# Nanobody variants against an outer membrane efflux family protein

The starting design is a 116-residue nanobody that sits against the helices and C-terminal tail of an outer membrane efflux family protein, possibly one domain of it. All structures and binding outcomes here are computed predictions, not experimental measurements.

Target sequence: MDQAQCSIGANQMNYSILAETELNQKISLFQKAVEAYVLNRTLENSMALAKAKAELAAFVLRGV

Starting design: EVQLVESGGGLVQPGRSLTLSCAASGFTVSFYVMGWYRQAPGKQRELVAAIVRDFQLYADSVKGRFTISRDNAKNSIYLQMNSLRPEDTALYYCAARQVADRSAYWGQGTQVTVSS

A model of the two together, with the target as the first chain:
Amino acid sequence: MDQAQCSIGANQMNYSILAETELNQKISLFQKAVEAYVLNRTLENSMALAKAKAELAAFVLRGV
Amino acid sequence: EVQLVESGGGLVQPGRSLTLSCAASGFTVSFYVMGWYRQAPGKQRELVAAIVRDFQLYADSVKGRFTISRDNAKNSIYLQMNSLRPEDTALYYCAARQVADRSAYWGQGTQVTVSS
Repeated sequence: MDQAQCSIGANQMNYSILAETELNQKISLFQKAVEAYVLNRTLENSMALAKAKAELAAFVLRGV
Repeated sequence: EVQLVESGGGLVQPGRSLTLSCAASGFTVSFYVMGWYRQAPGKQRELVAAIVRDFQLYADSVKGRFTISRDNAKNSIYLQMNSLRPEDTALYYCAARQVADRSAYWGQGTQVTVSS
């Protein structure tokens, strides 16, 4: 069994899984912030929504 | 090979509409982070709109006027630009990035000019 080939493959899969997991977390946070703001339009909820959107945008724009 | 080809730019009067198209080849648009960017003379390139999975993000300056969309059958994305203003004048680029990647593919751009 080729250790170098297995190691490279595992590292590449791990990076992809981590990136997709991070995206899912950012999306979920954004969705929850939207729901909270729609239900109650406080300054606190508005600021949380802006922050969640900015974090998702930064992730989406990574390397652009 | 990866290619992005923008089209649909032109000269239009303020208040009018344009639809930009970006045809992709060499990859499937639904698996990528897709976006429209623009650069006006003397300014830095800025995000206009992005689409990832079923989520859409817009720059504040275009929210409510521009709509990004994806047609998986044509492997393309679009930017519907309504209520155009002189400030929207720019070279518009399509860009694509895989979620795990740290660099993007870019088209050559299509010019949009909004003038009286």

Numbering is sequential along each chain. In the binder's CDR2, Arg53 forms a salt bridge with target Glu20, while Val52, Phe55 and Leu57 lie against the helices. Val33 in CDR1 meets target Val60, and Arg97 in CDR3 hydrogen-bonds to the target backbone where the last helix ends. Framework residues contact target Leu61 and Val64.

Each trial changes the binder and is compared with the parent sequence, the best design up to that point.

## Trial 1: p.Gln56Thr and p.Gln98Ala

Threonine replaces Gln56 in CDR2 and alanine replaces Gln98 in CDR3; neither glutamine touches the target consistently. For this pair, predicted binding is higher, and both changes are carried forward.

The new residues make no lasting contact either. Binder Phe55 gains target Leu56 and binder Leu57 gains target Lys53, while Arg97 loses its hydrogen bond to target Val60. The benefit may be indirect, through loop shape.

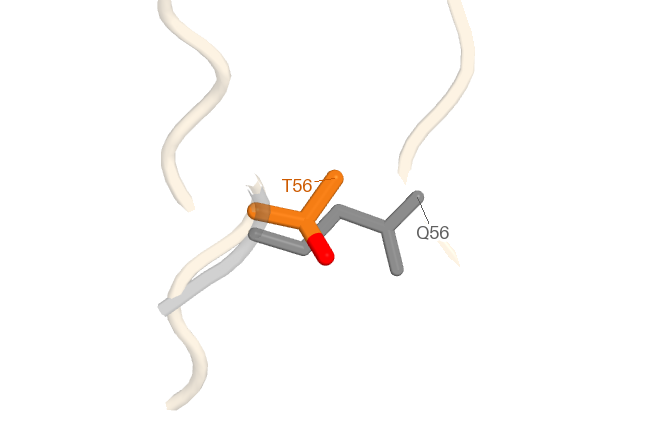
p.Gln56Thr, with no target residue near enough to draw; close-ups show old side chains in gray, new ones in orange and target residues in blue. In every panel, a dashed line is a polar contact in that particular model; some don't hold up in repeat predictions, and the text doesn't count them.

## Trial 2: p.Phe55Val and p.Arg97Ile

Binder Phe55 rests on target Phe30 and Leu56, and Arg97 hydrogen-bonds to the backbone of target Phe59 and Arg62. With valine and isoleucine in their places, the modelled interaction suffers.

Val55 keeps both partners. Ile97 touches target Val64, but its side chain cannot donate hydrogen bonds, and binder Ala104 loses a backbone bond to target Gly63. New bonds from binder Arg102 to the target backbone apparently do not compensate.

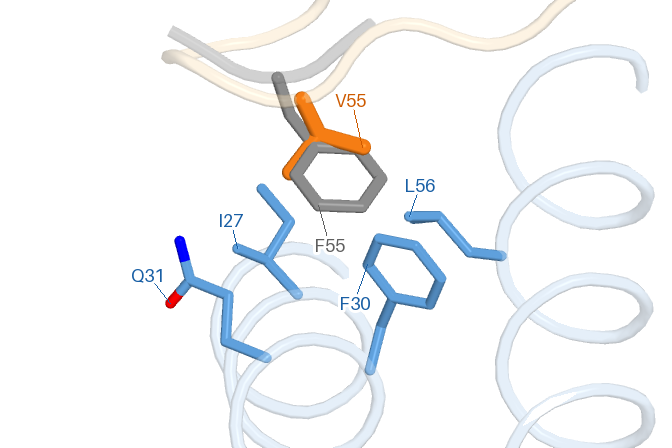
p.Phe55Val with target Ile27, Phe30, Gln31 and Leu56.

## Trial 3: p.Tyr58Thr and p.Arg97Tyr

Tyr58 in CDR2, which grazes target Lys53, becomes threonine, and the backbone-binding Arg97 becomes tyrosine. Following these changes, the target is expected to be bound far worse than by the parent sequence.

No reliable pose emerges. Arginine suits the exposed carbonyls at a helix end, so its loss is the likelier cause.

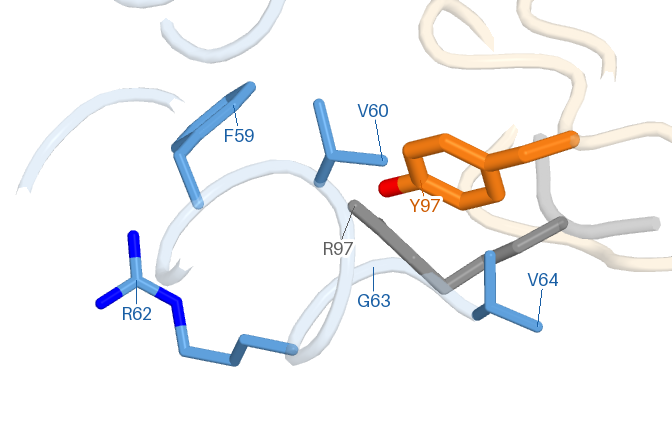
p.Arg97Tyr with target Phe59, Val60 and Arg62 to Val64.

## Trial 4: p.Val52Leu and p.Asp101Ser

Binder Val52 touches target Leu23, while Asp101 in CDR3 has no stable partner. The variant with leucine and serine here is predicted to bind better and becomes the parent sequence.

Leu52 reaches target Phe59 and Val60 as well as Leu23, and binder Phe55 gains target Lys53 and Val60, though some packing elsewhere is lost. Ser101 stays unengaged. The longer leucine plausibly fills hydrophobic space between the helices, but neither change is tested alone.

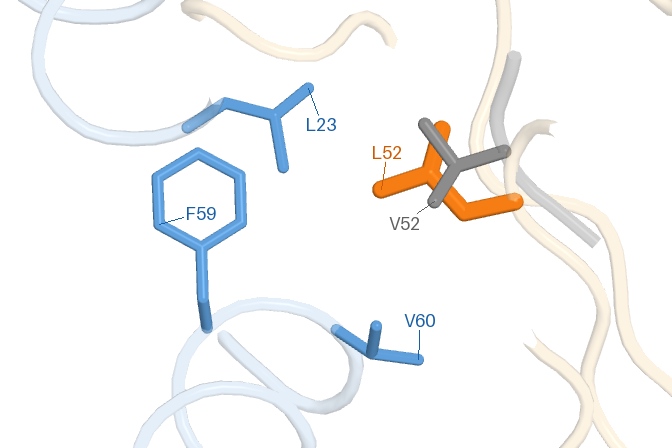
p.Val52Leu with target Leu23, Phe59 and Val60.

## Trial 5: p.Phe55Pro and p.Leu57Ile

Binder Phe55 now covers target Phe30, Lys53, Leu56, Ala57 and Val60, and Leu57 meets target Ala57 and Leu61. Substituting proline and isoleucine is likely a large setback for predicted binding.

The binder cannot be placed with confidence. Proline removes the aromatic surface and constrains the backbone, which may distort CDR2.

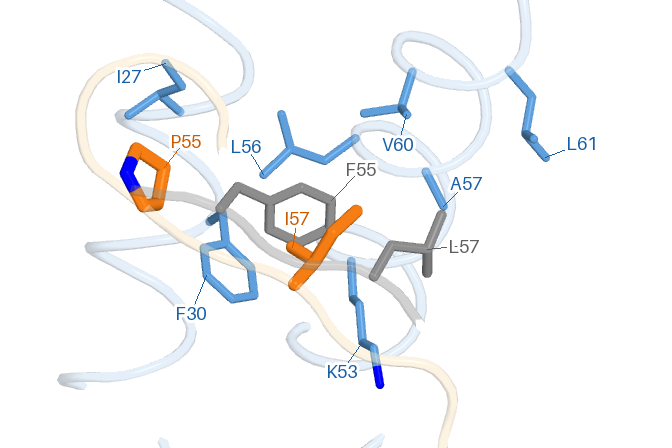
p.Phe55Pro and p.Leu57Ile with target residues including Phe30, Leu56, Ala57 and Leu61.

## Trial 6: p.Arg53Thr and p.Arg97His

Threonine replaces binder Arg53, which pairs with target Glu20, hydrogen-bonds to Asn24 and lies along Leu23 and Ile27. Histidine replaces Arg97 opposite the helix end. For this pair, computed binding is much lower.

The pose is uncertain. Both replacements are shorter and largely uncharged, so they probably cannot reproduce the arginines' polar contacts.

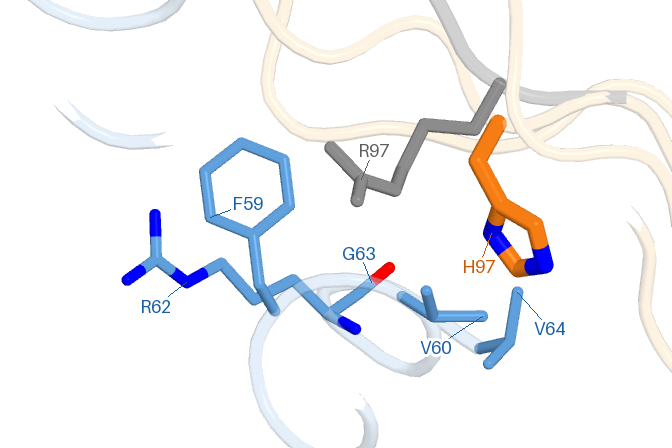
p.Arg97His, laid onto the parent's pose, with target Phe59, Val60 and Arg62 to Val64.

## Trial 7: p.Val99Ile and p.Ala100Ile

In CDR3, Val99 sits on target Ala19, Leu23 and Phe59, while Ala100 brushes target Tyr15, Ser16 and Ala19. With isoleucine at both positions, the predicted interaction suffers badly.

No dependable contacts can be read. Adjacent enlarged, branched side chains may crowd the loop against the helix.

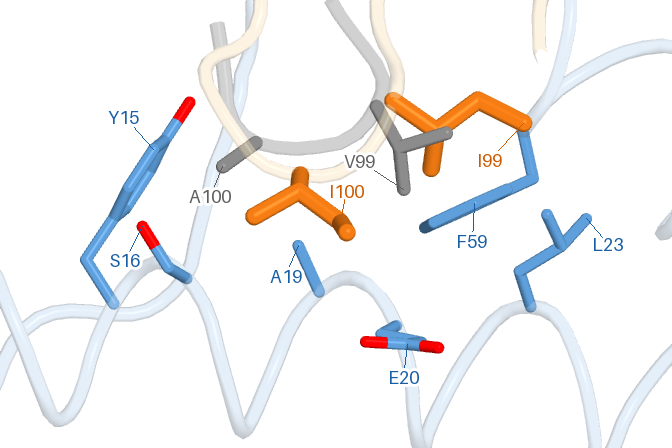
p.Val99Ile and p.Ala100Ile with target residues including Tyr15, Ala19, Leu23 and Phe59.

## Trial 8: p.Ala100Gln and p.Ala104Phe

Both CDR3 alanines make only light contact, Ala100 around target Ser16 and Ala104 with target Gly63 and Val64. Following their change to glutamine and phenylalanine, the target is expected to be bound about as well as by the parent sequence, which is retained.

Gln100 settles on target Tyr15 and Ser16, and Phe104 on target Gly63 and Val64. Binder Val99 loses target Ala19 and binder Trp106 loses target Val64, so gains and losses may cancel.

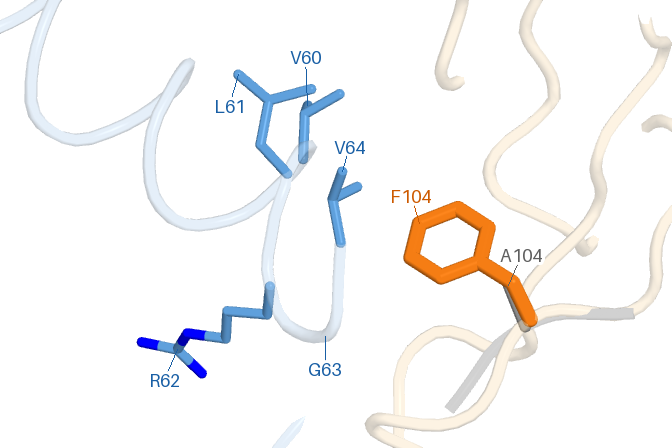
p.Ala104Phe with target Val60 to Val64.

## Trial 9: p.Arg53Ala and p.Ser103Glu

Alanine replaces Arg53, the partner of target Glu20, and glutamate replaces Ser103, a CDR3 residue skimming target Gly63. The variant is predicted to bind far worse.

It has no well-defined pose. The missing salt bridge is a plausible cause, although an acid near the target's C-terminus could contribute.

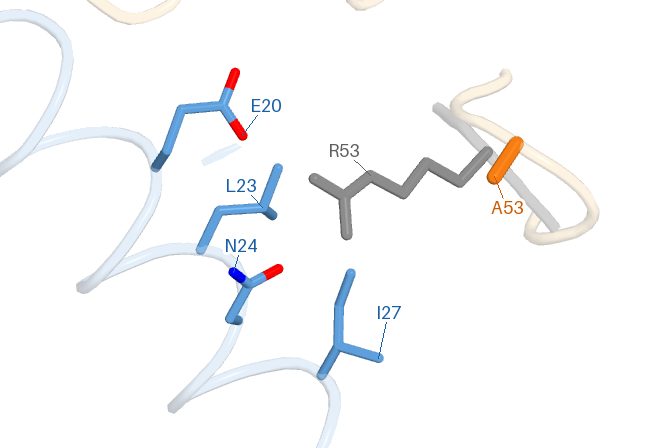
p.Arg53Ala, laid onto the parent's pose, with target Glu20, Leu23, Asn24 and Ile27.

## Trial 10: p.Val33Glu

Val33 in CDR1 rests against target Val60. By prediction, changing it to glutamate is a major setback.

This change alone leaves the complex unresolved, probably because burying a charge against a nonpolar patch is costly.

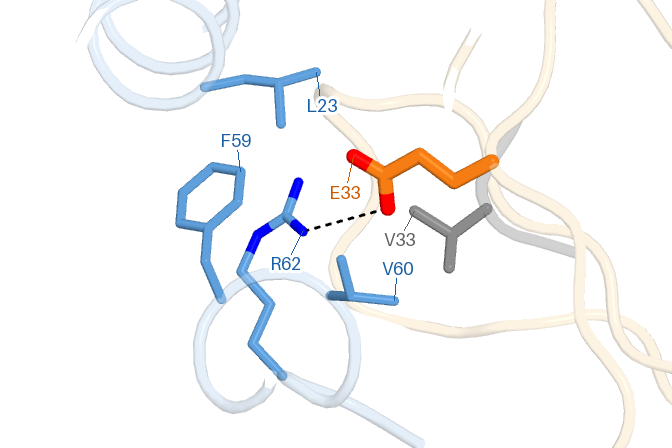
p.Val33Glu with target Leu23, Phe59, Val60 and Arg62.

## Trial 11: p.Ala100Val

Binder Ala100 only just reaches target Tyr15, Ser16 and Ala19. For p.Ala100Val, modelled binding is lower.

Val100 presses on target Ser16 and Ala19, while binder Leu52 loses target Phe59. Branching close to the backbone may nudge the binder out of position, which would also fit the isoleucine and glutamine trials.

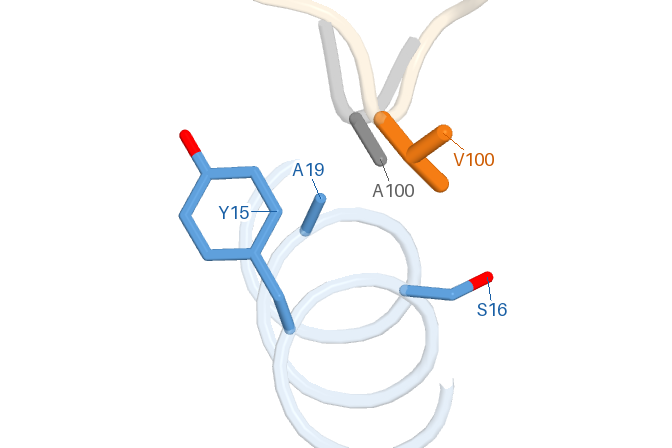
p.Ala100Val with target Tyr15, Ser16 and Ala19.

## Trial 12: p.Arg53Ser and p.Arg97Gln

Serine replaces Arg53, which engages target Glu20 and Asn24, and glutamine replaces Arg97, which holds the target backbone. The computed interaction suffers severely.

No trustworthy pose results. Neutral hydrogen-bonding groups seem insufficient to replace both arginines at once.

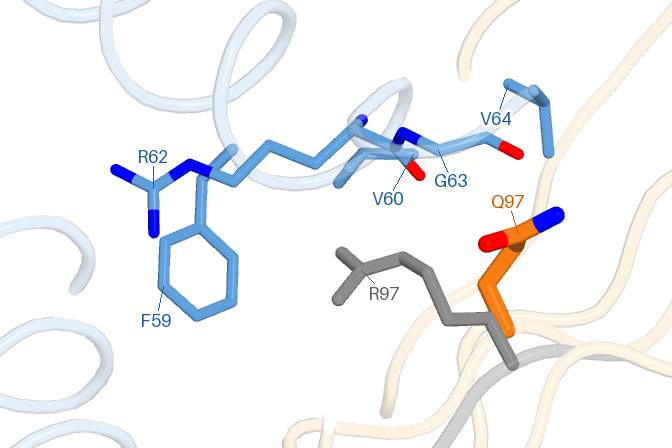
p.Arg97Gln, laid onto the parent's pose, with target Phe59, Val60 and Arg62 to Val64.

## Trial 13: p.Val33Pro and p.Ala100Arg

Binder Val33, against target Val60, becomes proline, and Ala100, lightly touching the helix around target Ser16, becomes arginine. Following these changes, the target is expected to be bound much more weakly than by the parent sequence.

The binder's position is unclear. Proline may disturb the strand leaving CDR1, or arginine may be too bulky.

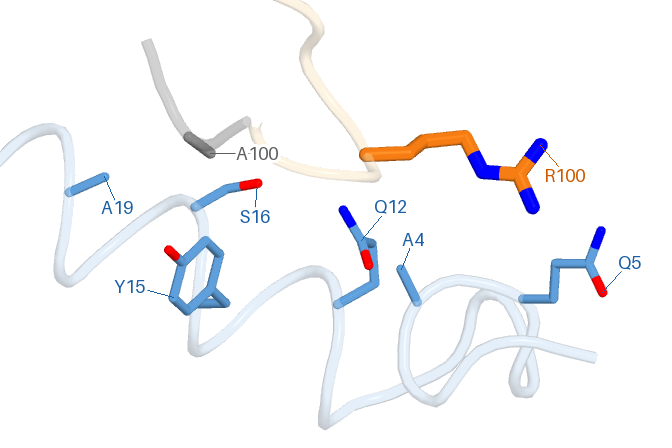
p.Ala100Arg, laid onto the parent's pose, with target residues including Gln12, Tyr15, Ser16 and Ala19.

## Trial 14: p.Ala98Arg

Binder Ala98 has no persistent contact with the target. The arginine variant is predicted to bind worse.

Arg98 finds no partner either, but binder Leu52, Arg53 and Phe55 lose target Phe59, Ile27 and Lys53, respectively, while binder Tyr37 regains target Leu61. Added bulk or charge in CDR3 may shift how CDR2 sits.

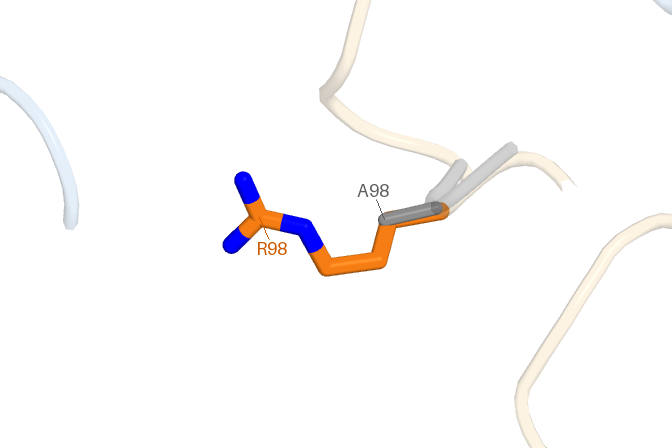
p.Ala98Arg, with no target residue near enough to draw.

## Trial 15: p.Arg97Lys and p.Val99Arg

Lysine replaces the backbone-binding Arg97, and arginine replaces Val99, which faces target Ala19, Leu23 and Phe59. The pair is likely a severe setback for modelled binding.

No convincing pose is found. Lysine keeps the charge but lacks arginine's forked hydrogen-bonding group, and Arg99 brings charge to a hydrophobic site; either could be responsible.

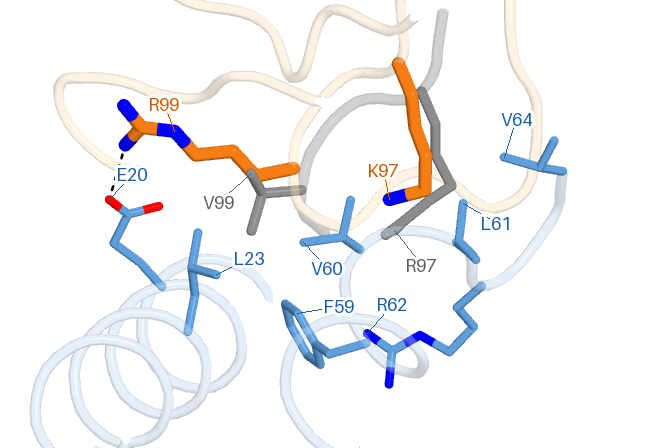
p.Arg97Lys and p.Val99Arg with target residues including Glu20, Leu23, Phe59 and Arg62.

## Trial 16: p.Arg53Met and p.Phe55Ile

Methionine replaces Arg53 opposite target Glu20 and Asn24, and isoleucine replaces Phe55 on the patch around target Phe30 and Leu56. For this pair, predicted binding is far lower.

The contacts cannot be assigned reliably. Hydrophobicity alone appears inadequate, since methionine forms no salt bridge and isoleucine offers less surface than the ring.

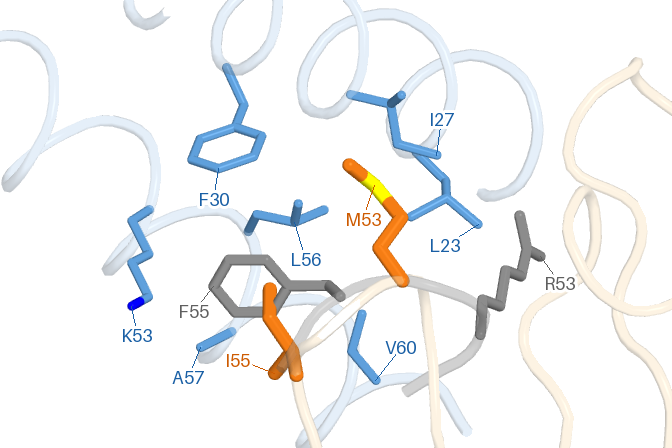
p.Arg53Met and p.Phe55Ile with target residues including Leu23, Ile27, Phe30 and Leu56.

## Trial 17: p.Ala104Trp

Binder Ala104 makes glancing contact with target Gly63 and Val64. With tryptophan here, the predicted interaction benefits, and the change is carried forward.

Trp104 covers target Leu61, Gly63 and Val64 and hydrogen-bonds to the backbone of target Arg62. Binder Arg97 regains its bond to target Val60, while binder Trp106 loses target Val64. The indole's larger surface and NH donor may supply what phenylalanine lacks in trial 8.

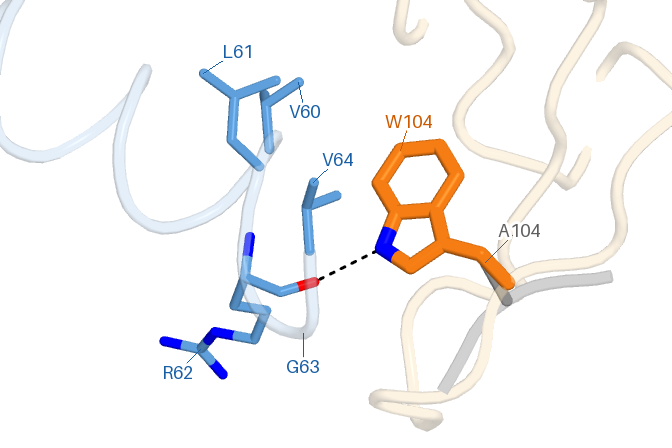
p.Ala104Trp with target Val60 to Val64.

## Trial 18: p.Phe55Trp and p.Trp104Phe

Binder Phe55, spanning the helices at target Phe30 and Leu56, becomes tryptophan, and Trp104, on the target's tail, becomes phenylalanine. Following this exchange, the target is expected to be bound far worse than by the parent sequence.

The variant lacks a credible pose. Phe104 cannot make the indole's hydrogen bond, but it is tolerated in trial 8, which suggests that Trp55 may be too large.

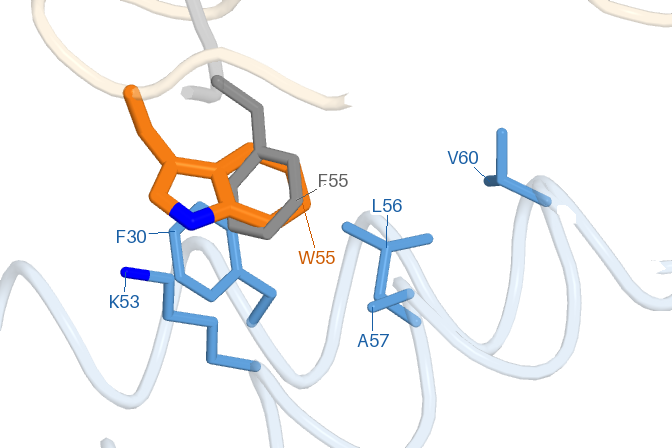
p.Phe55Trp with target Phe30, Lys53, Leu56, Ala57 and Val60.

## Trial 19: p.Phe55Val and p.Arg97Ser

Valine replaces Phe55 on the helical patch, and serine replaces Arg97, now bonded to the backbone of target Phe59, Val60 and Arg62. The variant is predicted to bind much worse.

Its placement is unreliable. Shortening both side chains probably removes packing and hydrogen bonds together.

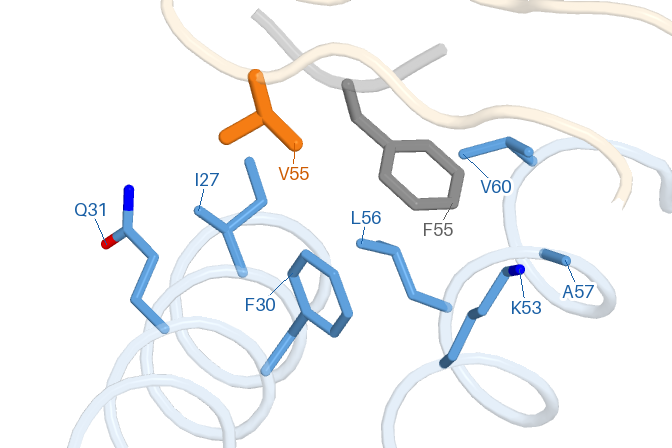
p.Phe55Val with target residues including Ile27, Phe30, Leu56 and Val60.

## The final design and what the predictions favor

The best design, from trial 17, carries p.Val52Leu, p.Gln56Thr, p.Gln98Ala, p.Asp101Ser and p.Ala104Trp. It is predicted to bind far better than the starting design, with moderate confidence in the interface.

Final design: EVQLVESGGGLVQPGRSLTLSCAASGFTVSFYVMGWYRQAPGKQRELVAAILRDFTLYADSVKGRFTISRDNAKNSIYLQMNSLRPEDTALYYCAARAVASRSWYWGQGTQVTVSS

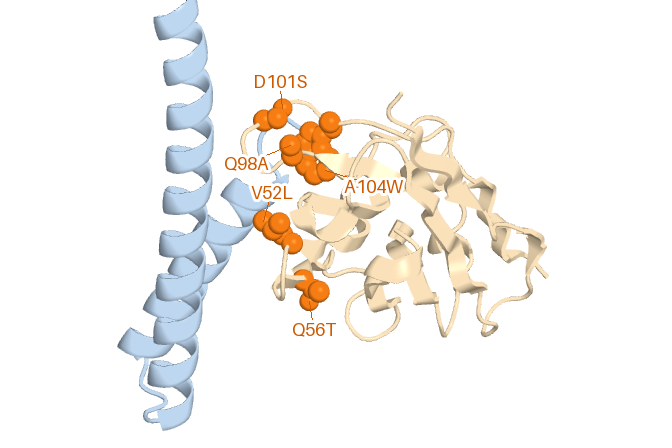
The final complex, with the target in pale blue, the binder in pale orange and side chains that differ from the start as orange spheres.

The predictions favor a fitted hydrophobic surface over the target's helices: binder Val33, Leu52, Phe55, Leu57 and Val99 against target Leu23, Phe30, Ala57, Phe59 and Val60. They also favor two binder arginines, Arg53 for target Glu20 and Asn24, and Arg97 for the backbone at the helix end. Every variant altering Arg53, Phe55 or Arg97 fares worse, though always alongside another change. At binder position 104, tryptophan offers the target's tail both packing and a hydrogen bond, and its predicted benefit is shown in isolation.

The predictions disfavor glutamate at binder position 33, arginine at 98 and valine at 100, so valine at 33 and alanine at 98 and 100 are the safer choices. Less directly, paired changes argue against proline at 33 or 55, resizing Phe55, and adding bulk or charge at 99.